Mutating a nanobody against universal stress protein UspA

The target is the universal stress protein UspA from Halobacteriales, or possibly one domain of it.

Target sequence: MCLLGEYCCMTTYLVGTDGLETSAALSEYLGETVREGDVVHVVCALGPTPEQAEIDRGEEAIAVFADGLGDRISVEHHRPIRSTPPARELLITAREVDADRIVVGLRQHSRTERVISGSTAQDVLKNADRPVVAVPLDAA

Starting nanobody: QVQLQESGGGLVQAGGSLRLSCVASGRPVEDLFMVWFRQAPGKERKFVAAIGGERTYYAESVKGRFTISRDNAKNTVHLQMNSLKPEDTAVYYCHSYDSEYDEDYWGKGTQVTVSS

This is the structural model for those sequences.
Amino acid sequence: MCLLGEYCCMTTYLVGTDGLETSAALSEYLGETVREGDVVHVVCALGPTPEQAEIDRGEEAIAVFADGLGDRISVEHHRPIRSTPPARELLITAREVDADRIVVGLRQHSRTERVISGSTAQDVLKNADRPVVAVPLDAA
Amino acid sequence: QVQLQESGGGLVQAGGSLRLSCVASGRPVEDLFMVWFRQAPGKERKFVAAIGGERTYYAESVKGRFTISRDNAKNTVHLQMNSLKPEDTAVYYCHSYDSEYDEDYWGKGTQVTVSS
């Protein structure tokens, strides 16, 4: 922390989302954590041949962060369209933007549903070279 | 499939209140992630509030003024909007995503107009 002079310590977050519920939960976490001047990079990896509905959901999911965090937080959007797995996209983007932390959702098993691939969060945790925050999500 | 129908919009003076309702059919609302969006003329659609499971979420611009709630017996989600401001003027849309079927559902919208 270095807020005593003309300089402010900025924290850069790299956030992965796959939909509105993930975005709402992660935006709530970030809203309690980020400070004015921090930067949030939001990644929604769509794969190589996304359907239009997937594109639209991705755009809506990313937009939740700007609305949830307000204008004082800089939100940068990333929608890579390639065959790289989502976890690798997060790790690559985190390096490209020099993120201080990676933030991902961790889905929990519901009584009636199997765990929806914790593989992205697990793969990020296994392979990250920087701190990772895993935010539990309520499964529907 | 899910169908959504909003009601409760209208004209109100600044400082006033409105209560929006979104009636769902086809699925129990307690099994859905329900979202309110709003869209002012010429602007992008913006997130307002959401409810899923036991958790509620709010856009920064509405925290403390708006409350989202769910009435499972009536299969309805409500948005209580208090301390309304002219910048709250928009068409309000109810939305749901059903992860079981990977489908999005939208209502037709209800107009809210807040006069100064």
């Amino acid at each position: 922390m270095c807020l005593l002079g003309e300089y402010c310590c900025m924290t850069t977050y790299l956030v992965g989302t796959d939909g509105l519920e993930t975005s709402a939960a992660l935006s709530e976490y970030l809203g309690e954590t980020v400070r004015e001047g921090d930067v949030v990079h939001v990644v929604c990896a769509l794969g190589p041949t996304p359907e239009q509905a997937e594109i639209d959901r991705g755009e809506e999911a990313i937009a939740v962060f700007a609305d949830g965090l307000g204008d004082r937080i800089s939100v940068e959007h990333h929608r890579p369209i390639r065959s790289t797995p989502p976890a690798r996209e997060l790790l690559i983007t985190a390096r490209e933007v020099d993120a201080d932390r990676i933030v991902v959702g961790l889905r929990q098993h519901s009584r009636t549903e199997r765990v929806i691939s914790g593989s992205t969060a697990q793969d990020v945790l296994k392979n990250a070279d920087r701190p990772v925050v895993a935010v539990p999500l309520d499964a529907a | 499939q899910v169908q959504l129908q909003e009601s409760g919009g209208g004209l109100v003076q600044a400082g006033g209140s409105l209560r929006l309702s979104c009636v769902a059919s086809g699925r129990p609302v307690e099994d859905l992630f329900m979202v309110w969006f709003r869209q002012a003329p010429g602007k992008e659609r913006k997130f307002v509030a959401a409810i899923g499971g036991e958790r509620t979420y709010y856009a920064e611009s509405v925290k403390g003024r708006f409350t989202i709630s769910r009435d499972n017996a009536k299969n309805t989600v409500h948005l209580q909007m208090n301390s309304l401001k002219p910048e709250d003027t928009a068409v309000y849309y109810c939305h749901s995503y059903d992860s079981e079927y990977d489908e999005d559902y939208w209502g037709k919208g209800t107009q809210v107009t807040v006069s100064s």

Every structure and outcome here reflects how a prediction model sees the interface, and none comes from a laboratory measurement.

We begin with Gly53 to Tyr in the binder's CDR2, numbering residues sequentially along each chain. The glycine has no lasting contact with the target. This mutant comes out ahead in the prediction and becomes the parent, the design we build on. Tyr53 rests against target Ala139 and makes a backbone hydrogen bond with target Asp138, so the gain probably comes from giving CDR2 a hold on the target's tail.

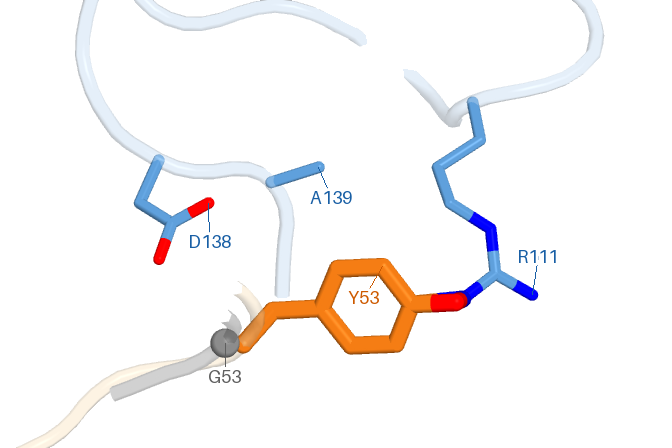
Gly53 to Tyr near target Arg111, Asp138 and Ala139, with the old residue in gray, the new side chain in orange and target residues in blue. Each close-up shows one of several predicted models, with close polar atoms joined by dashes; the discussion ignores those that don't recur across predictions.

Now we take Tyr53 to Arg, replacing the residue that touches target Asp138 and Ala139. The predicted effect is strongly negative, and the tyrosine stays. The model cannot place this mutant reliably, so we have no new contacts to inspect. A flexible, charged chain may be a poor substitute for a ring lying against alanine.

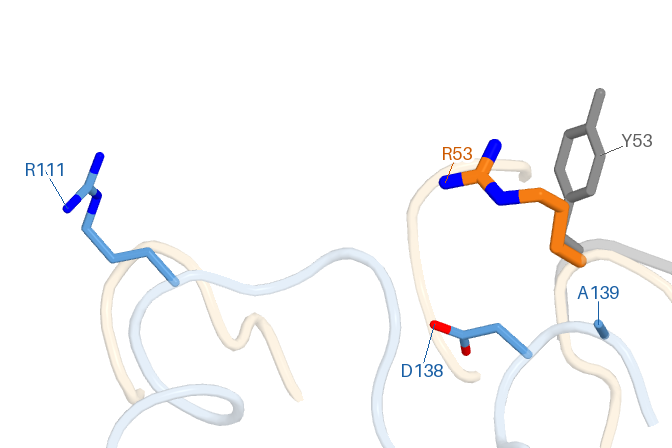
Tyr53 to Arg, with target Arg111, Asp138 and Ala139.

The next mutant pairs Arg55 to Lys in CDR2 with Ser99 to Arg in CDR3. Arg55 forms a salt bridge with target Glu28 and leans on target Asp138, while Ser99 has no regular partner. The modelled interface improves, and both mutations enter the parent. Lys55 keeps the old contacts, and Arg99 adds a salt bridge to target Glu21. That new charge pair is a plausible explanation, although this mutant cannot separate the two mutations.

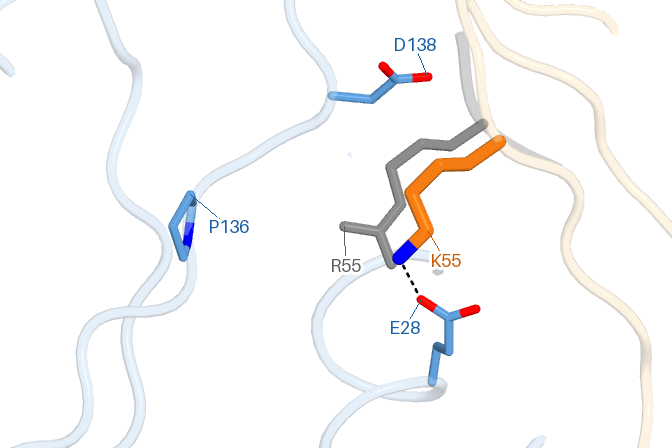
Arg55 to Lys beside target Glu28, Pro136 and Asp138.

Consider Tyr53 to Asp together with Tyr58 to Thr. In this parent, Tyr53 has its backbone bond to target Asp138 and covers target Ala139 and Ala140, whereas Tyr58 only grazes target Gly68. The mutant comes out behind in the prediction and is dropped. Asp53 puts a negative charge beside target Asp138, binder Lys55 loses its backbone bond to that residue, and Thr58 makes no lasting contact. Binder Phe37 does gain contact with target Glu60. Repulsion and lost packing at the tail probably outweigh that, though Thr58 may share the blame.

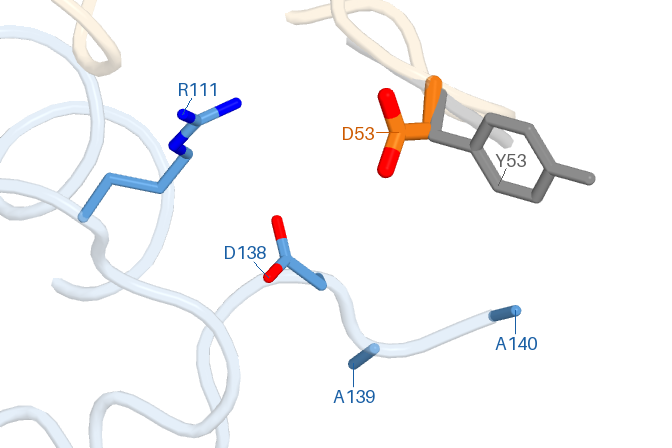
Tyr53 to Asp among target Arg111, Asp138, Ala139 and Ala140.

Next come Ala59 to Arg and Arg99 to Tyr. The alanine sits against target Asp67, and the arginine pairs with target Glu21. The modelled interface deteriorates sharply, so we keep the parent. No dependable pose emerges. Tyrosine cannot make the salt bridge, and arginine may be too bulky for the alanine's place, even with an acid nearby.

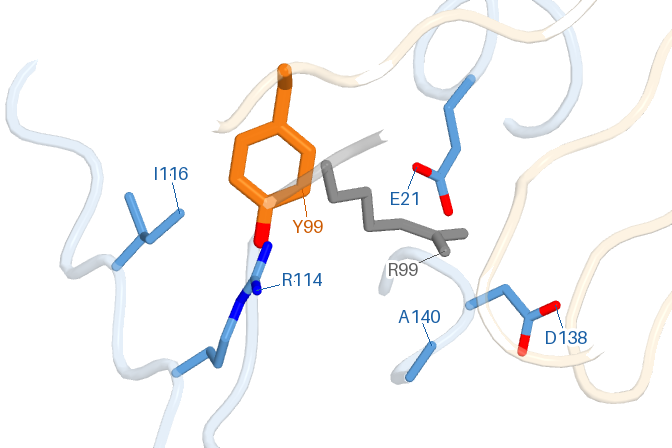
Arg99 to Tyr, laid onto the parent's pose, with target Glu21, Arg114 and Ile116.

Another mutant combines Thr56 to Tyr with Arg99 to Met. Thr56 just brushes target Glu28, and Arg99 has its bridge to target Glu21. This pair is expected to hurt a great deal and is set aside. The binder's placement is uncertain. Methionine is long like arginine but uncharged, which could explain the loss, as could the added bulk at binder position 56.

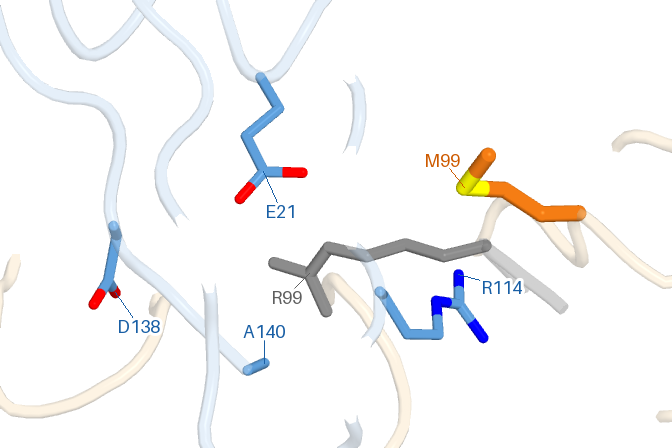
Arg99 to Met, overlaid on the parent's pose, with target Glu21, Arg114, Asp138 and Ala140.

What about Tyr57 to Phe? This CDR2 ring lies across Ala24, Ala25 and Glu28 on a target helix, and the mutation removes its hydroxyl. The mutant comes out far behind in the prediction, and Tyr57 stays. Phenylalanine touches the same residues. Elsewhere, binder Tyr53 trades packing on target Ala140 for target Asp138, and binder Glu60 loses touch with target Leu69. The hydroxyl seems to matter, but these small shifts do not explain so large a loss.

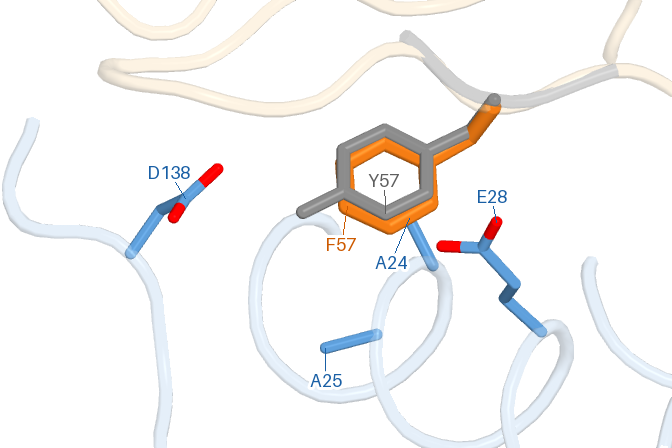
Tyr57 to Phe, with target Ala24, Ala25 and Glu28.

We turn to Phe33 to Ile in CDR1, along with Tyr53 to Phe. Phe33 presses against target Leu20 and Glu21, and Tyr53 holds the target's tail from Asp138 to Ala140. The predicted effect is heavily negative, leaving the parent unchanged. The model finds no convincing arrangement for the complex. Isoleucine may cover the target's leucine less well than a flat ring does, or the hydroxyl of Tyr53 may be needed; we cannot tell which.

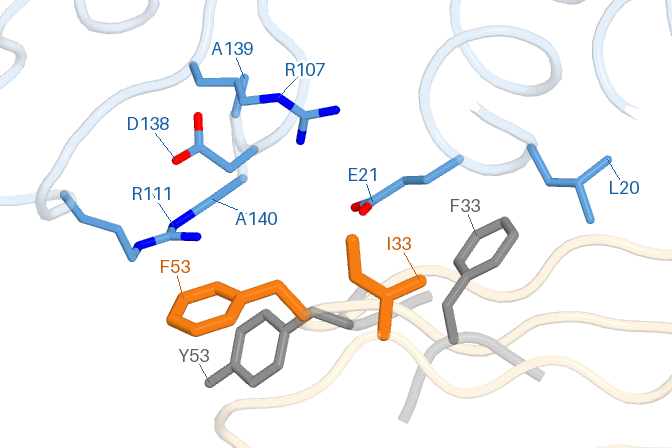
Phe33 to Ile and Tyr53 to Phe, with target Leu20, Glu21, Asp138, Ala139 and Ala140.

Now take Met34 to Glu with Glu54 to Ser. Met34 has no steady partner on the target. Glu54 makes a backbone hydrogen bond with target Asp138, with the two acidic side chains close together. These mutations are expected to help, and both pass into the parent. Ser54 keeps the backbone bond and adds hydrogen bonds to target Arg111 and Asp138, while binder Tyr53 now also packs against that aspartate. Replacing a repelling charge with a small hydroxyl side chain is the likely benefit. Glu34 makes no lasting target contact, but an indirect contribution remains possible.

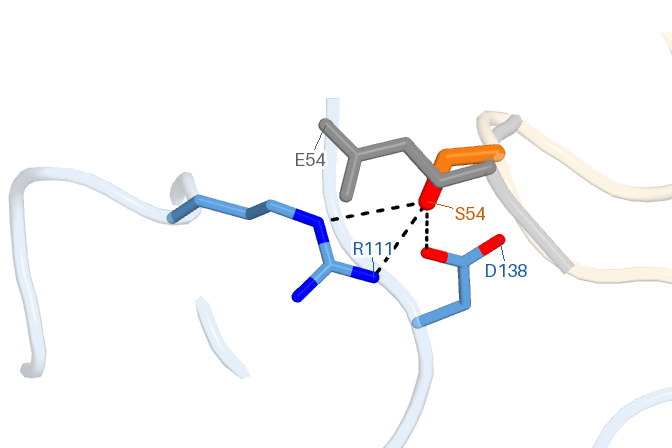
Glu54 to Ser beside target Arg111 and Asp138.

On this parent we try Thr56 to Leu and Arg99 to Lys. The threonine skims target Glu28, and the arginine bridges to target Glu21. The modelled interface deteriorates badly, and neither mutation is kept. Yet Leu56 still skims the same glutamate, and Lys99 still makes the salt bridge. The visible loss is the hydrogen bond from binder Ser54 to target Arg111. Perhaps arginine's reach and broad charged group matter beyond charge alone, or perhaps leucine disturbs CDR2.

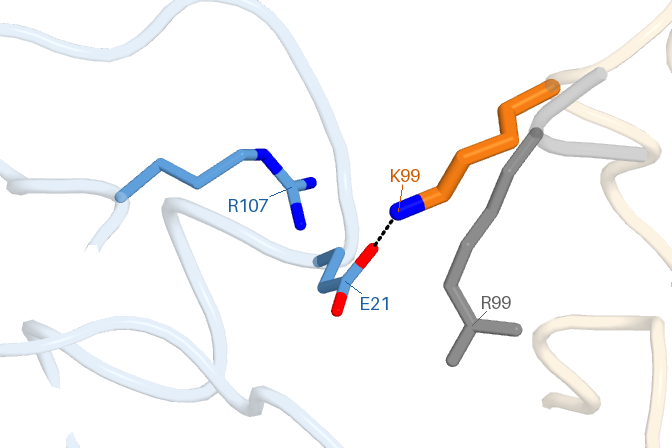
Arg99 to Lys, with target Glu21 and Arg107.

Here is Arg99 to Tyr on its own, again replacing the partner of target Glu21. In the prediction it comes out far behind, so arginine remains. Tyr99 packs against the glutamate and hydrogen bonds to it, but the salt bridge is gone. Over in CDR2, Tyr53 loses its packing on target Asp138, and Ser54 its bond to target Arg111. Because this mutation stands alone, it is our clearest suggestion that a neutral contact cannot replace arginine's charge pair.

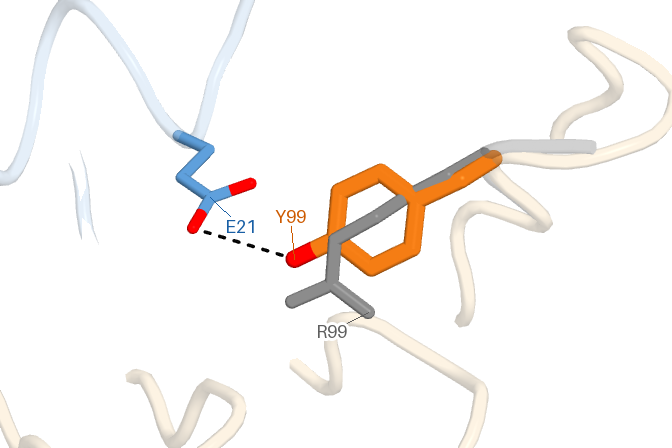
Arg99 to Tyr next to target Glu21.

The next pair is Phe33 to Trp and Lys55 to Ser. Phe33 lies on target Leu20 and Glu21. Lys55 touches target Asp138 and makes a backbone bond with it, though in this parent it no longer bridges to target Glu28. The predicted effect is large and negative, and the parent stands. Without a trustworthy pose, we can only suppose that tryptophan crowds its site or that serine is too short to pack as lysine does.

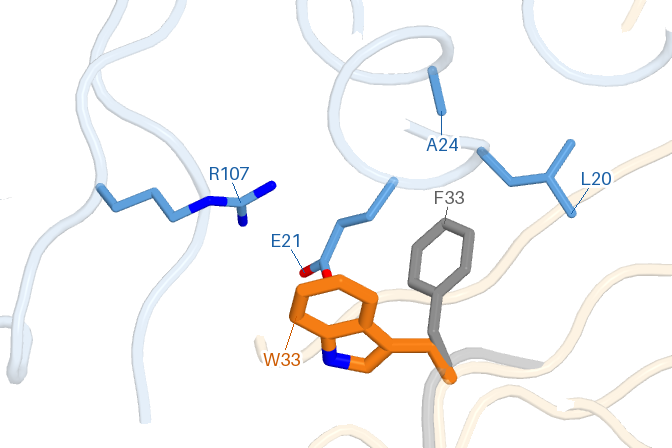
Phe33 to Trp, placed on the parent's pose, with target Leu20, Glu21 and Ala24.

Within CDR2, we then combine Gly52 to Tyr with Lys55 to Arg. The glycine makes only glancing contact with target Asp138, the residue that Lys55 packs and bonds with. The combination is expected to hurt severely and is discarded. The model is unsure where this binder sits. Earlier parents accommodate Arg55, so suspicion falls more on fitting a large ring into a glycine's space, although that mutation is not tested alone.

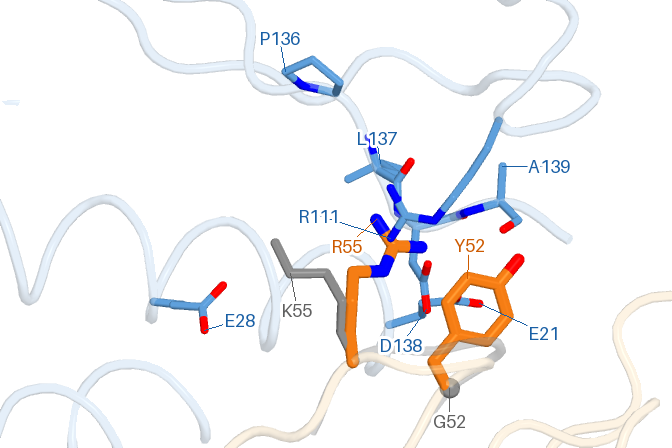
Gly52 to Tyr and Lys55 to Arg, superimposed on the parent's pose, with target Glu21, Glu28, Arg111 and Asp138.

Now consider Tyr57 to Asn with Arg99 to His. The tyrosine covers target Ala24, Ala25 and Glu28, and the arginine pairs with target Glu21. This mutant falls far behind in the prediction and is not carried forward. It has no reliable pose, but either mutation could be costly: asparagine offers little surface to the alanines, and histidine is shorter than arginine and mostly neutral.

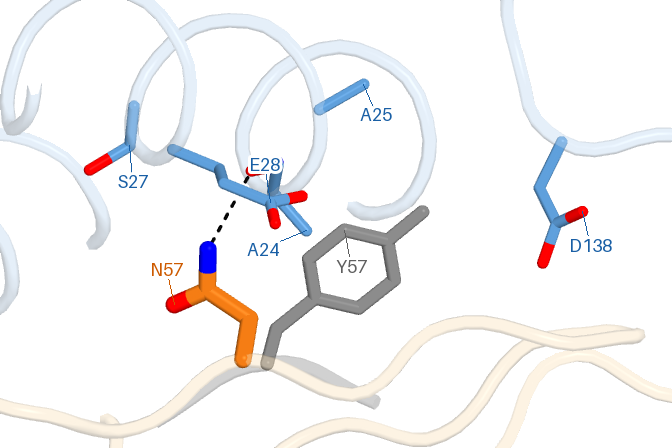
Tyr57 to Asn, with target Ala24, Ala25, Ser27 and Glu28.

We revisit Tyr57 to Phe, now in the parent carrying Glu34 and Ser54, where the ring still rests on target Ala24, Ala25 and Glu28. The modelled interface again deteriorates greatly, and we keep tyrosine. Phe57 preserves the packing, while binder Arg99 now sits near the like charge of target Arg107. That repulsion may contribute, but it does not appear in the earlier Phe57 mutant, so the contacts leave the hydroxyl's role unexplained.

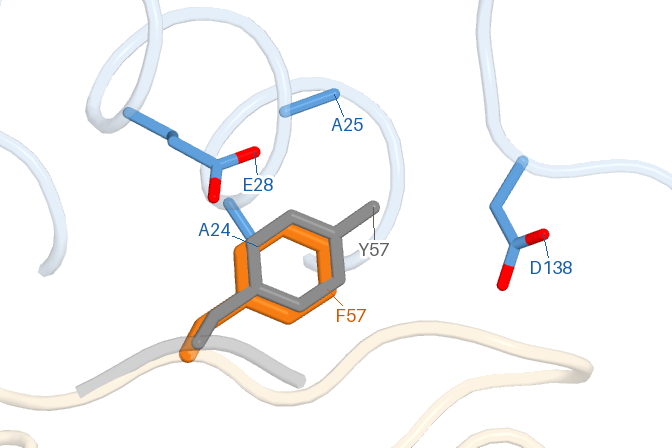
Tyr57 to Phe, with target Ala24, Ala25, Glu28 and Asp138.

The best design overall therefore carries Met34 to Glu, Gly53 to Tyr, Glu54 to Ser, Arg55 to Lys and Ser99 to Arg. It comes out far ahead of the starting nanobody in the prediction, with a confidently modelled interface.

Final sequence: QVQLQESGGGLVQAGGSLRLSCVASGRPVEDLFEVWFRQAPGKERKFVAAIGYSKTYYAESVKGRFTISRDNAKNTVHLQMNSLKPEDTAVYYCHSYDREYDEDYWGKGTQVTVSS

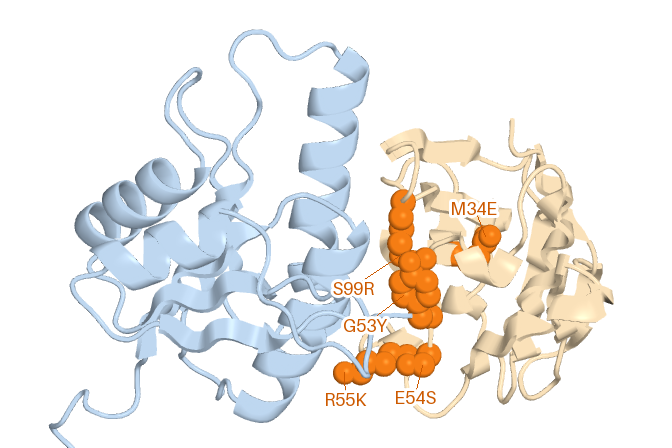
The whole final complex, with the target in pale blue, the binder in pale orange and the side chains that differ from the start as orange spheres.

So what does this target want? Along its helix from Leu20 to Glu28, the predictions favor binder Phe33 over the leucine, Tyr57 over the alanines, and Arg99 paired with target Glu21. At the target's tail, they favor Tyr53 for packing, a small hydrogen-bonding residue such as Ser54 by target Arg111 and Asp138, and a long side chain such as Lys55 alongside.

Unchanged binder residues complete the modelled interface. Phe37 meets target Leu20, Arg45 and Trp106 meet target Glu60, and Asp104 pairs with target Arg57. Binder Lys46, Phe47, Ala59 and Glu60 gather around target Asp67.

The predictions argue against acidic side chains beside target Asp138, a charge at binder position 53, removing the hydroxyl of Tyr57, and replacing Arg99. They also disfavor extra bulk at binder positions 33, 52, 56 and 59, though that advice is less certain because it rests on paired mutations.